# Side-chain choices in a minibinder for bacterioferritin

The target is bacterioferritin, an iron-storage protein of bacteria. Its sequence is: MKGHQQVIDVLNKLLTGELSAMDQYFVHAHMYEDWGLNELYERIKHESDDEREHAAKLIARILFLEGTPDVASRDALTIGKNVQEMLHNDLQYEYKVAANLREAITLCEQLKDYQSRELLELLLEETEDDHMYWLEKQLGLIGKVGLQNYIQSKM

The site lies on the target's C-terminal helices. It runs from Y133, E136 and K137, past G140, L141, K144 and V145, to a polar stretch of Q148, N149, Q152 and S153, with M155 in the loop beyond.

The binder has 87 residues and meets the site with two helices. It starts as: GKKLTKKQKKRVKKIEKRIKELVPKANIPQKPFLKYERIAQKLDPDDPKDKPEYDYYAKLMQAAHKINKKYLKQIVPLDNEEYDITN

Computed backbone of the complex, before any changes:
Amino acid sequence: MKGHQQVIDVLNKLLTGELSAMDQYFVHAHMYEDWGLNELYERIKHESDDEREHAAKLIARILFLEGTPDVASRDALTIGKNVQEMLHNDLQYEYKVAANLREAITLCEQLKDYQSRELLELLLEETEDDHMYWLEKQLGLIGKVGLQNYIQSKM
Amino acid sequence: GKKLTKKQKKRVKKIEKRIKELVPKANIPQKPFLKYERIAQKLDPDDPKDKPEYDYYAKLMQAAHKINKKYLKQIVPLDNEEYDITN
């Protein structure tokens, strides 16, 4: 199916975001593993795997629309130096991804590409209700119990 | 933030009071844990001369960790509930 070029372009912008998040989560997960924070390792590795699945869905949609996936582009990664900074940086990037998804959903609606809109609404739900929700709760918990208690609970 | 009902405000206050009671209990084993960890780091668990002392401090670290986690397991659901009420 030959899709709107504007839709293909925005799907590629989103793909760059998902692949960048995938890489950032991948690096952070291995840092947690190296530090013996196994609960954080397992959760953040899962986040990286989720971003790869999001990328796969975007790639499949771009190909269906007869576009060419851009898999080489990346945003600058924001690798933190400690647990709190790493969680904060991940959350800030998720806010950016959510904002870009909202803009893309609006474009798909305007161009009447309802199948692309439906896909992006699913990705937005996972971004906000799973990824951002969990990250916000972790940072909030650090504020309640202190960083050292939080870290010990994640070994 | 979010405007809360009177019932929600009462629940949030109760949650915050309970978390305030629990955090110091989670903190009690923190100093002993760090002390034992520093001692254990100077020992080689594969050296038969060090093994008994290493195992002693490893057990103390595990006990301290279990106490901390016991109280964190009570705090986390309360904090999650407060977050859901206020956000």

Structures and changes in binding are all computed predictions here, and none is measured. Each trial makes one or more replacements in the binder and is compared with the running best, initially the starting design.

## Across both binder helices

Does Q30→E make predicted binding tighter, looser or the same? About the same, so the starting design stays. On binder helix 1, glutamine and glutamate both rest against the target's Q148. Their shapes are alike, and the added charge appears to matter little.

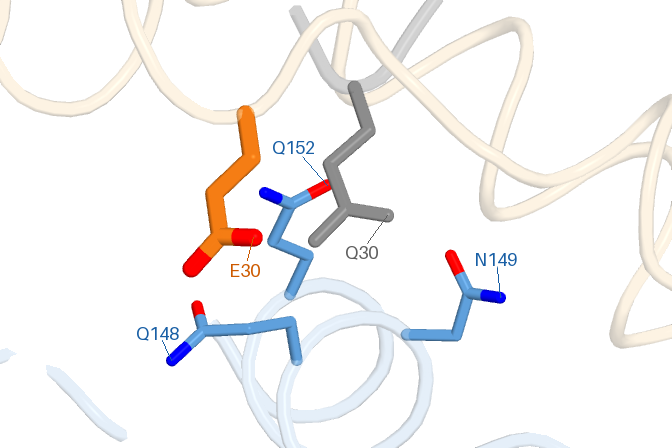
Q30→E near target Q148, N149 and Q152, with the old side chain gray, the new one orange and target residues blue. Only one of the repeated predictions is pictured each time, with dashes for its possible hydrogen bonds; some don't hold up in repeat predictions, and the text doesn't count them.

Are I75→F and D84→L together likely to harm binding? Yes, the pair is predicted to be harmful and is dropped. On helix 2, I75 lies against the target's V145 and D84 hydrogen-bonds to its Y133. The variant cannot be placed reliably, so its contacts offer no explanation, and neither replacement can be blamed alone.

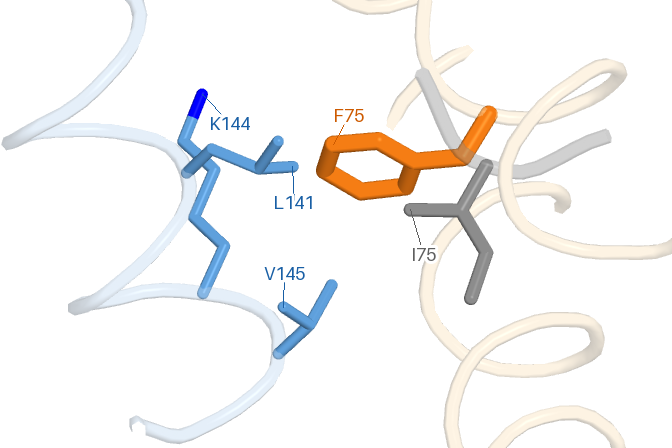
I75→F beside target L141, K144 and V145.

Is the Y83→F variant a stronger binder? Yes, it is predicted to be far stronger, and it becomes the running best. The ring on helix 2 still sits against target Y133, E136 and K137, although the hydrogen bond to E136 is gone. Perhaps the hydroxyl costs more to strip of water than its bond repays. Elsewhere, binder L34, H65 and N68 gain contacts with target Q148, M155 and Q152 respectively, while binder I19 leaves target K144 and binder K69 loses its salt bridge to target E39.

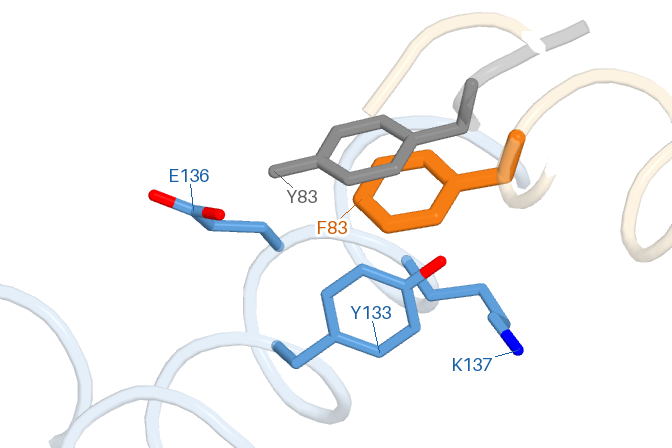
Y83→F with target Y133, E136 and K137.

## Along the face of helix 2

Is there any binding penalty from D79→V with D84→R? None is predicted, and no bonus either, so neither is kept. V79 gives up a salt bridge to the target's K144 but lies against both that lysine and L141. R84 only grazes target Y133, losing aspartate's hydrogen bond there and its salt bridge to K137. A new salt bridge from binder E16 to target K144 may offset these losses.

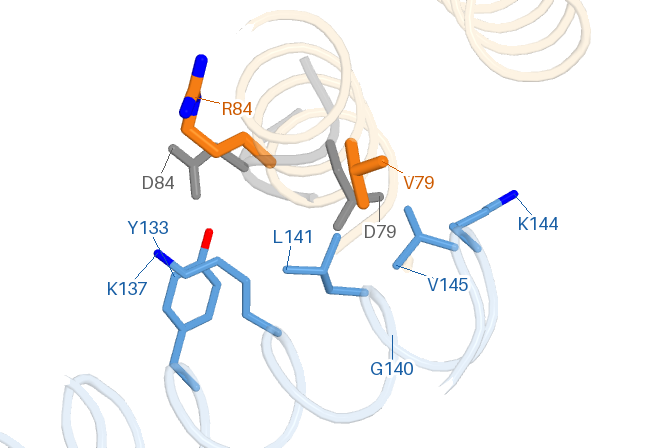
D79→V and D84→R opposite target Y133, K137, G140, L141, K144 and V145.

Does L72→S improve recognition of the target? No, predicted recognition is far worse, and leucine stays. In the running best, L72 fits against target N149 and S153. The serine variant has no dependable bound structure, but a small polar side chain plausibly leaves that space unfilled.

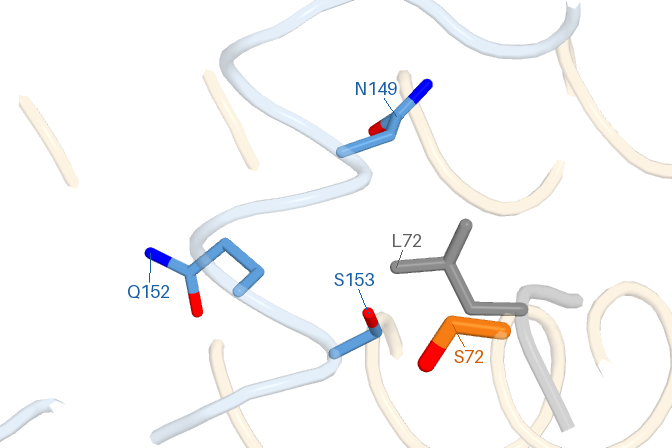
L72→S near target N149, Q152 and S153.

What is the verdict on D79→H: tighter, looser or the same? Far tighter in the prediction, making this the running best. Aspartate touches target L141 and pairs with K144. Histidine covers target G140, L141 and K144, and hydrogen-bonds to K144 and to the backbone of K137 and L141. Glycine has no side chain, so G140 probably leaves room for a flat ring to approach the target helix. Binder K69 also gains a hydrogen bond to the backbone of target M155, and binder N80 meets target K137.

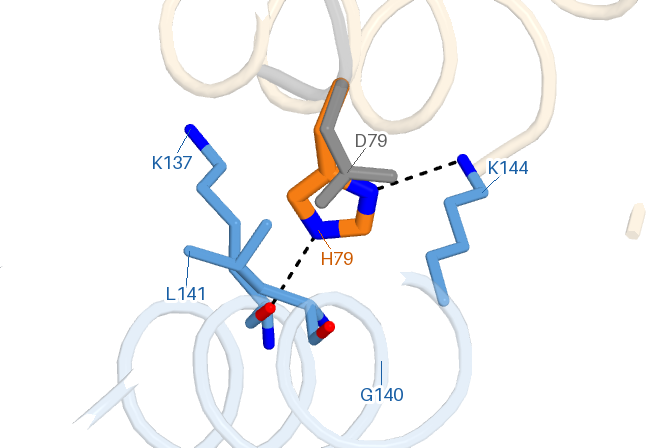
D79→H with target K137, G140, L141 and K144.

Is D84→V likely to be harmful? Yes, it is predicted to weaken binding, so D84 remains. Valine hardly reaches target Y133 and can neither hydrogen-bond to it nor pair with K137. Those losses may contribute, as may the poor fit of a β-branched residue in a helix.

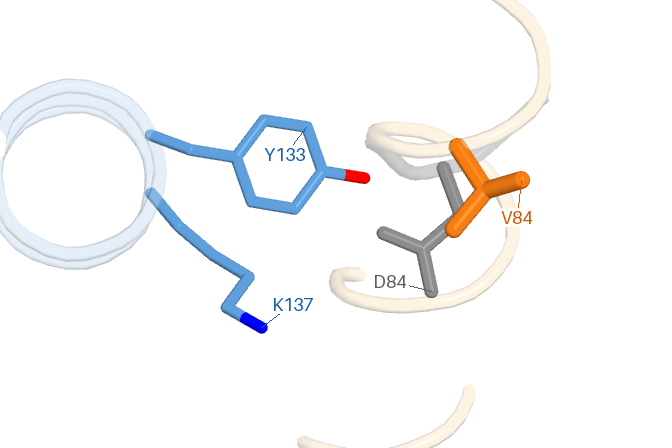
D84→V beside target Y133 and K137.

Does V76→I make a stronger binder? No, it is expected to bind about as well, and valine is retained. Both side chains lean on the target's L141, and the extra carbon finds no new partner.

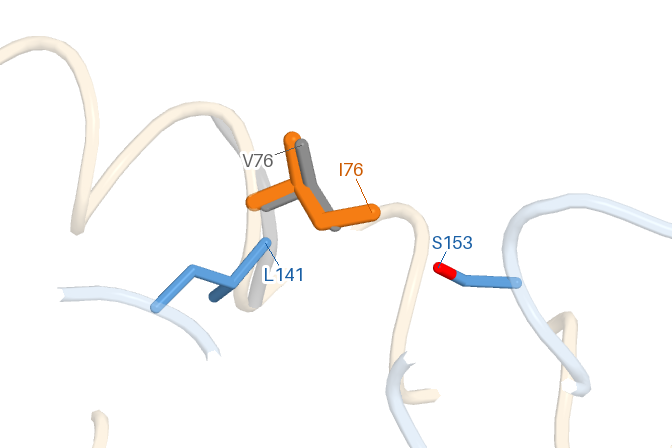
V76→I near target L141 and S153.

## The two ends of the site

Do A26→Q and F83→M carry a binding penalty? Yes, a penalty is predicted, and both are set aside. On helix 1, Q26 makes fuller contact with target N149 than alanine does. M83 keeps phenylalanine's target neighbors and adds a backbone hydrogen bond to Y133, while binder H65 and K69 lose their hold on target M155. A flexible chain may substitute poorly for the ring, but this trial cannot separate the two replacements.

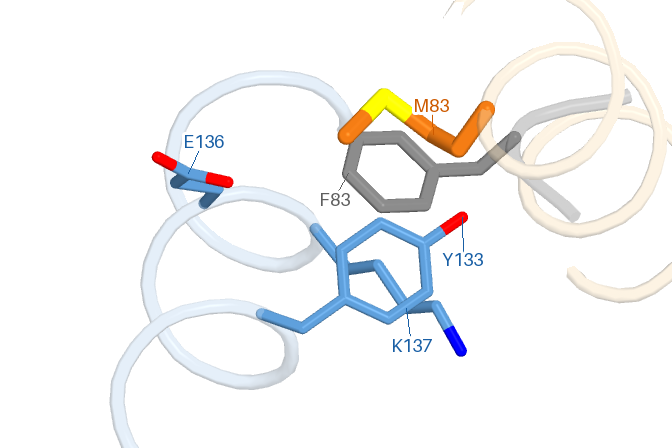
F83→M with target Y133, E136 and K137.

Does N87→F confer better recognition? No, modelled recognition worsens, so asparagine stays. In the binder's terminal loop, N87 just brushes target Y133, whereas phenylalanine lies against Y133 and E136. The added contact does not explain the loss.

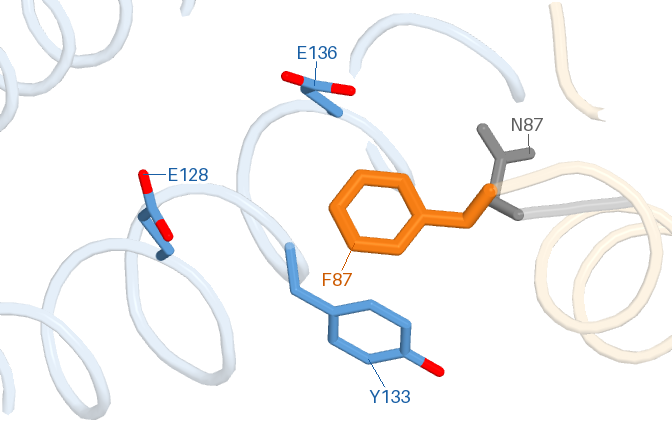
N87→F near target E128, Y133 and E136.

Is binding tighter, looser or the same with Q30→L and F33→Y? It is predicted to be tighter, and both helix 1 replacements enter the running best. Q30 touches target Q148 and hydrogen-bonds to N149; leucine drops that bond and spans Q148 and Q152. Y33 keeps phenylalanine's contact with target Q152 but leaves M155. Leucine may suit the carbon portions of those glutamines, though the credit belongs to the pair.

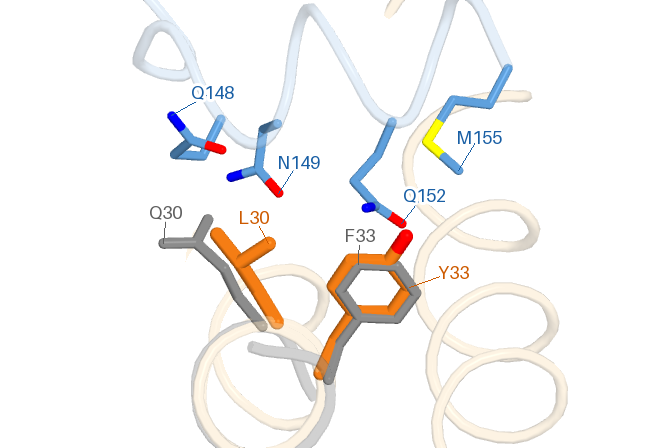
Q30→L and F33→Y opposite target Q148, N149, Q152 and M155.

Is Y33→I likely to hurt binding? Yes, binding is expected to suffer, and tyrosine is kept. Isoleucine scarcely reaches target Q152, on which the ring rests. Binder L30 and H65 also lose their packing against that glutamine, and binder L34 parts from target Q148, suggesting that the ring supports its neighbors.

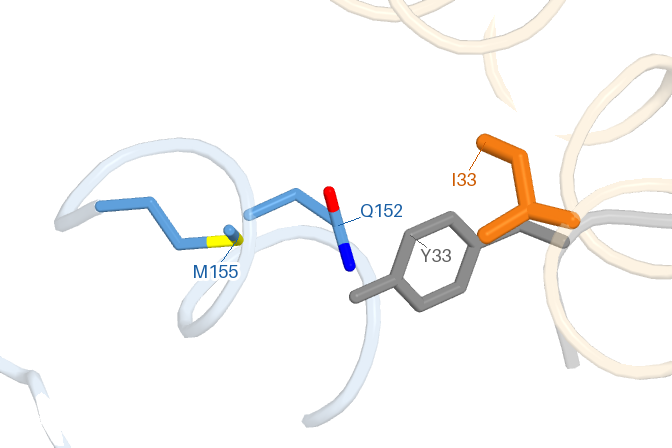
Y33→I beside target Q152 and M155.

Is the variant with L72→F and F83→P a stronger binder? No, it is predicted to be far weaker and is discarded. F72 retains target N149 and S153 and trades Q152 for V145. P83 makes no lasting contact where phenylalanine covers target Y133, E136 and K137, and binder V76, N80 and D84 lose contacts too. Proline removes the aromatic ring and tends to disrupt helices, making it a plausible cause, although F72 may share the blame.

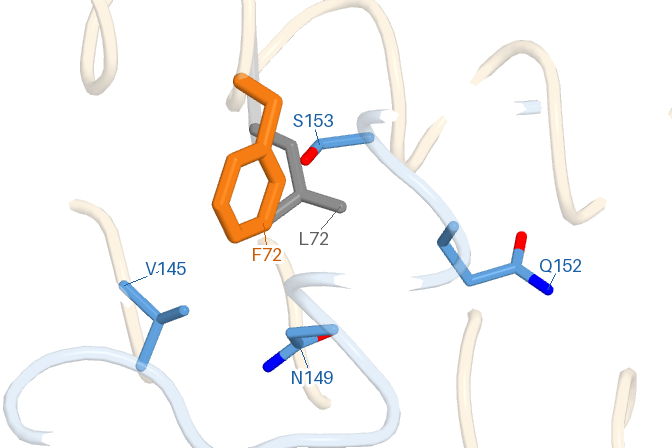
L72→F with target V145, N149, Q152 and S153.

## The polar side chains of helix 2

Does K69→Q cost any binding? No cost is predicted, nor any gain, so lysine stays. K69 touches target S153 and hydrogen-bonds to the backbone of M155, while glutamine only skims Q152 and S153. Either the lysine's contacts are dispensable, or a new one between binder Y33 and target M155 may compensate.

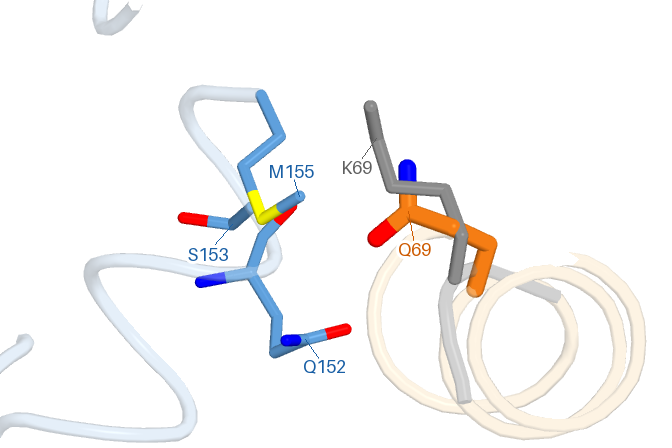
K69→Q near target Q152, S153 and M155.

Does H79→Y improve recognition? No, computed recognition is essentially unaffected, and histidine remains. Tyrosine preserves the hydrogen bonds to the target backbone at K137 and L141 and still covers G140, L141 and K144. It lacks the hydrogen bond to target K144, which suggests that ring packing and backbone bonding matter more.

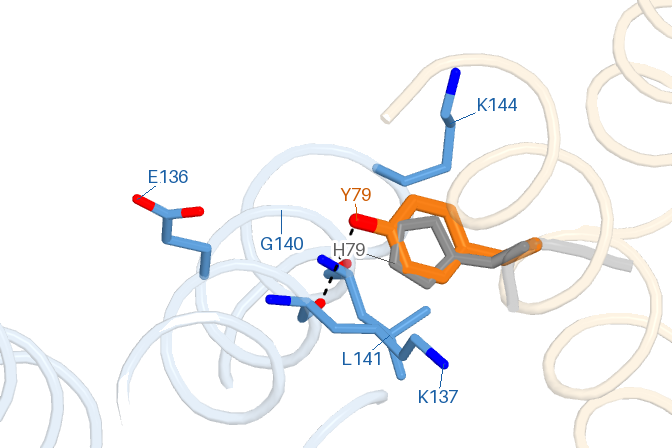
H79→Y with target E136, K137, G140, L141 and K144.

Does H65→R tighten binding, loosen it or leave it the same? The prediction is about the same, so the running best stands. Histidine hydrogen-bonds to target Q152 and sits against Q152 and M155. Arginine also bonds to target Q152 and swaps the packing for hydrogen bonds to the backbone of both residues, while binder K69 loses its own bond to target M155. The exchange appears roughly even.

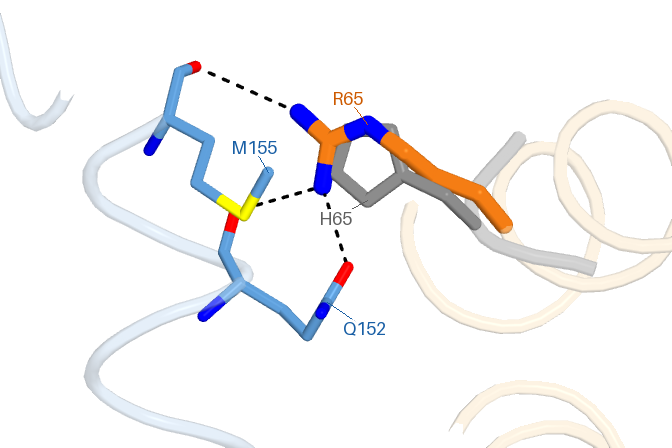
H65→R beside target Q152 and M155.

Is D84→F likely to damage binding? No, it is predicted to be neutral, and it is not carried forward. Like valine, phenylalanine only grazes target Y133 and forfeits the hydrogen bond there and the salt bridge to K137. Losing those bonds therefore seems insufficient to explain the valine result, and β-branching may be the difference.

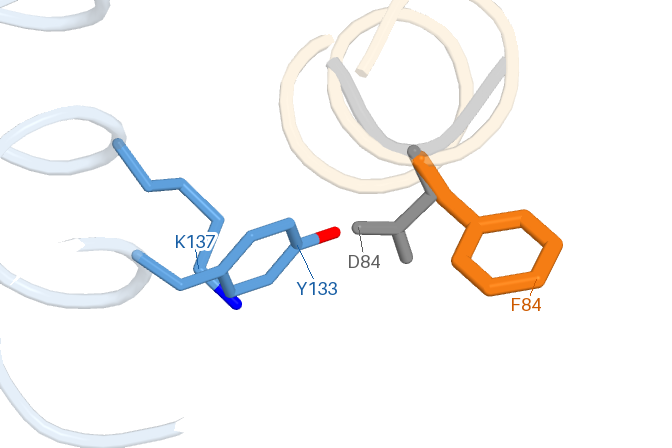
D84→F near target Y133 and K137.

Is the H79→R variant a stronger binder? No, it is predicted to be far weaker, and histidine stays. Arginine holds none of histidine's contacts around target G140, the binder shifts on the target, and binder E82 loses its salt bridge to target K144. A long, positive side chain is probably unwelcome between the target's K137 and K144.

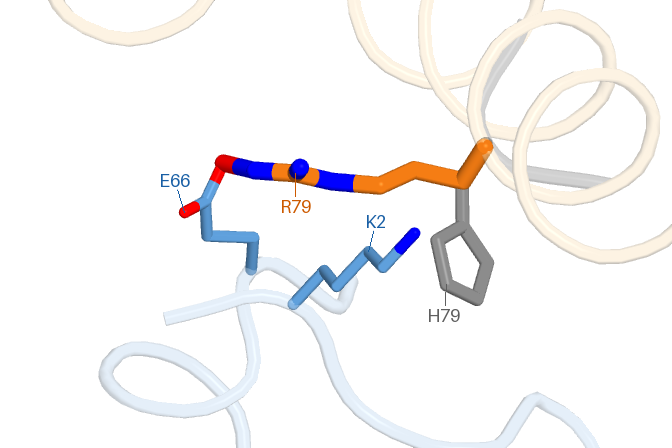
H79→R with target K2 and E66, the earlier binder superimposed on the variant's position.

## The whole interface

The overall best design combines Y83→F, D79→H, Q30→L and F33→Y and is predicted to bind far better than the start, with a confidently modelled interface. Its sequence is: GKKLTKKQKKRVKKIEKRIKELVPKANIPLKPYLKYERIAQKLDPDDPKDKPEYDYYAKLMQAAHKINKKYLKQIVPLHNEEFDITN

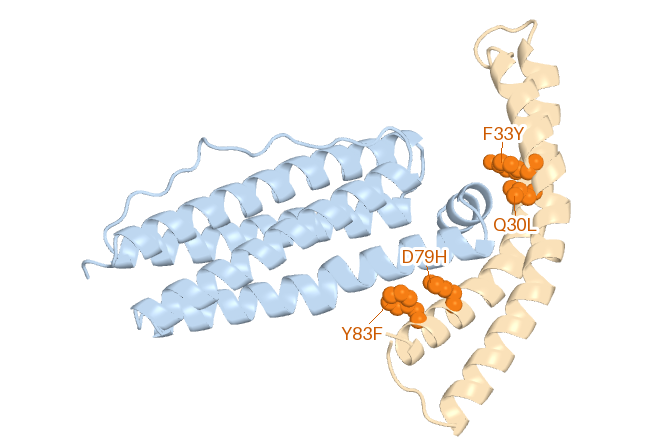
The final complex, with the target pale blue, the binder pale orange and side chains that differ from the start as orange spheres.

The predictions favor a binder anchored by positions 72, 79 and 83 of helix 2. They prefer leucine at 72 against target N149, Q152 and S153, and phenylalanine at 83 against target Y133, E136 and K137. At 79 they favor histidine or tyrosine, rings that can cover target G140 and hydrogen-bond to the nearby backbone. On helix 1, they favor leucine at 30 paired with tyrosine at 33, over target Q148 and Q152.

Binder positions 65, 69 and 76 tolerate the alternatives tried, and 84 accepts phenylalanine as well as aspartate. The predictions argue most strongly against serine at 72 and arginine at 79, and also against isoleucine at 33, valine at 84 and phenylalanine at 87. Proline and methionine at 83 deserve caution too, although each is tested only alongside another replacement.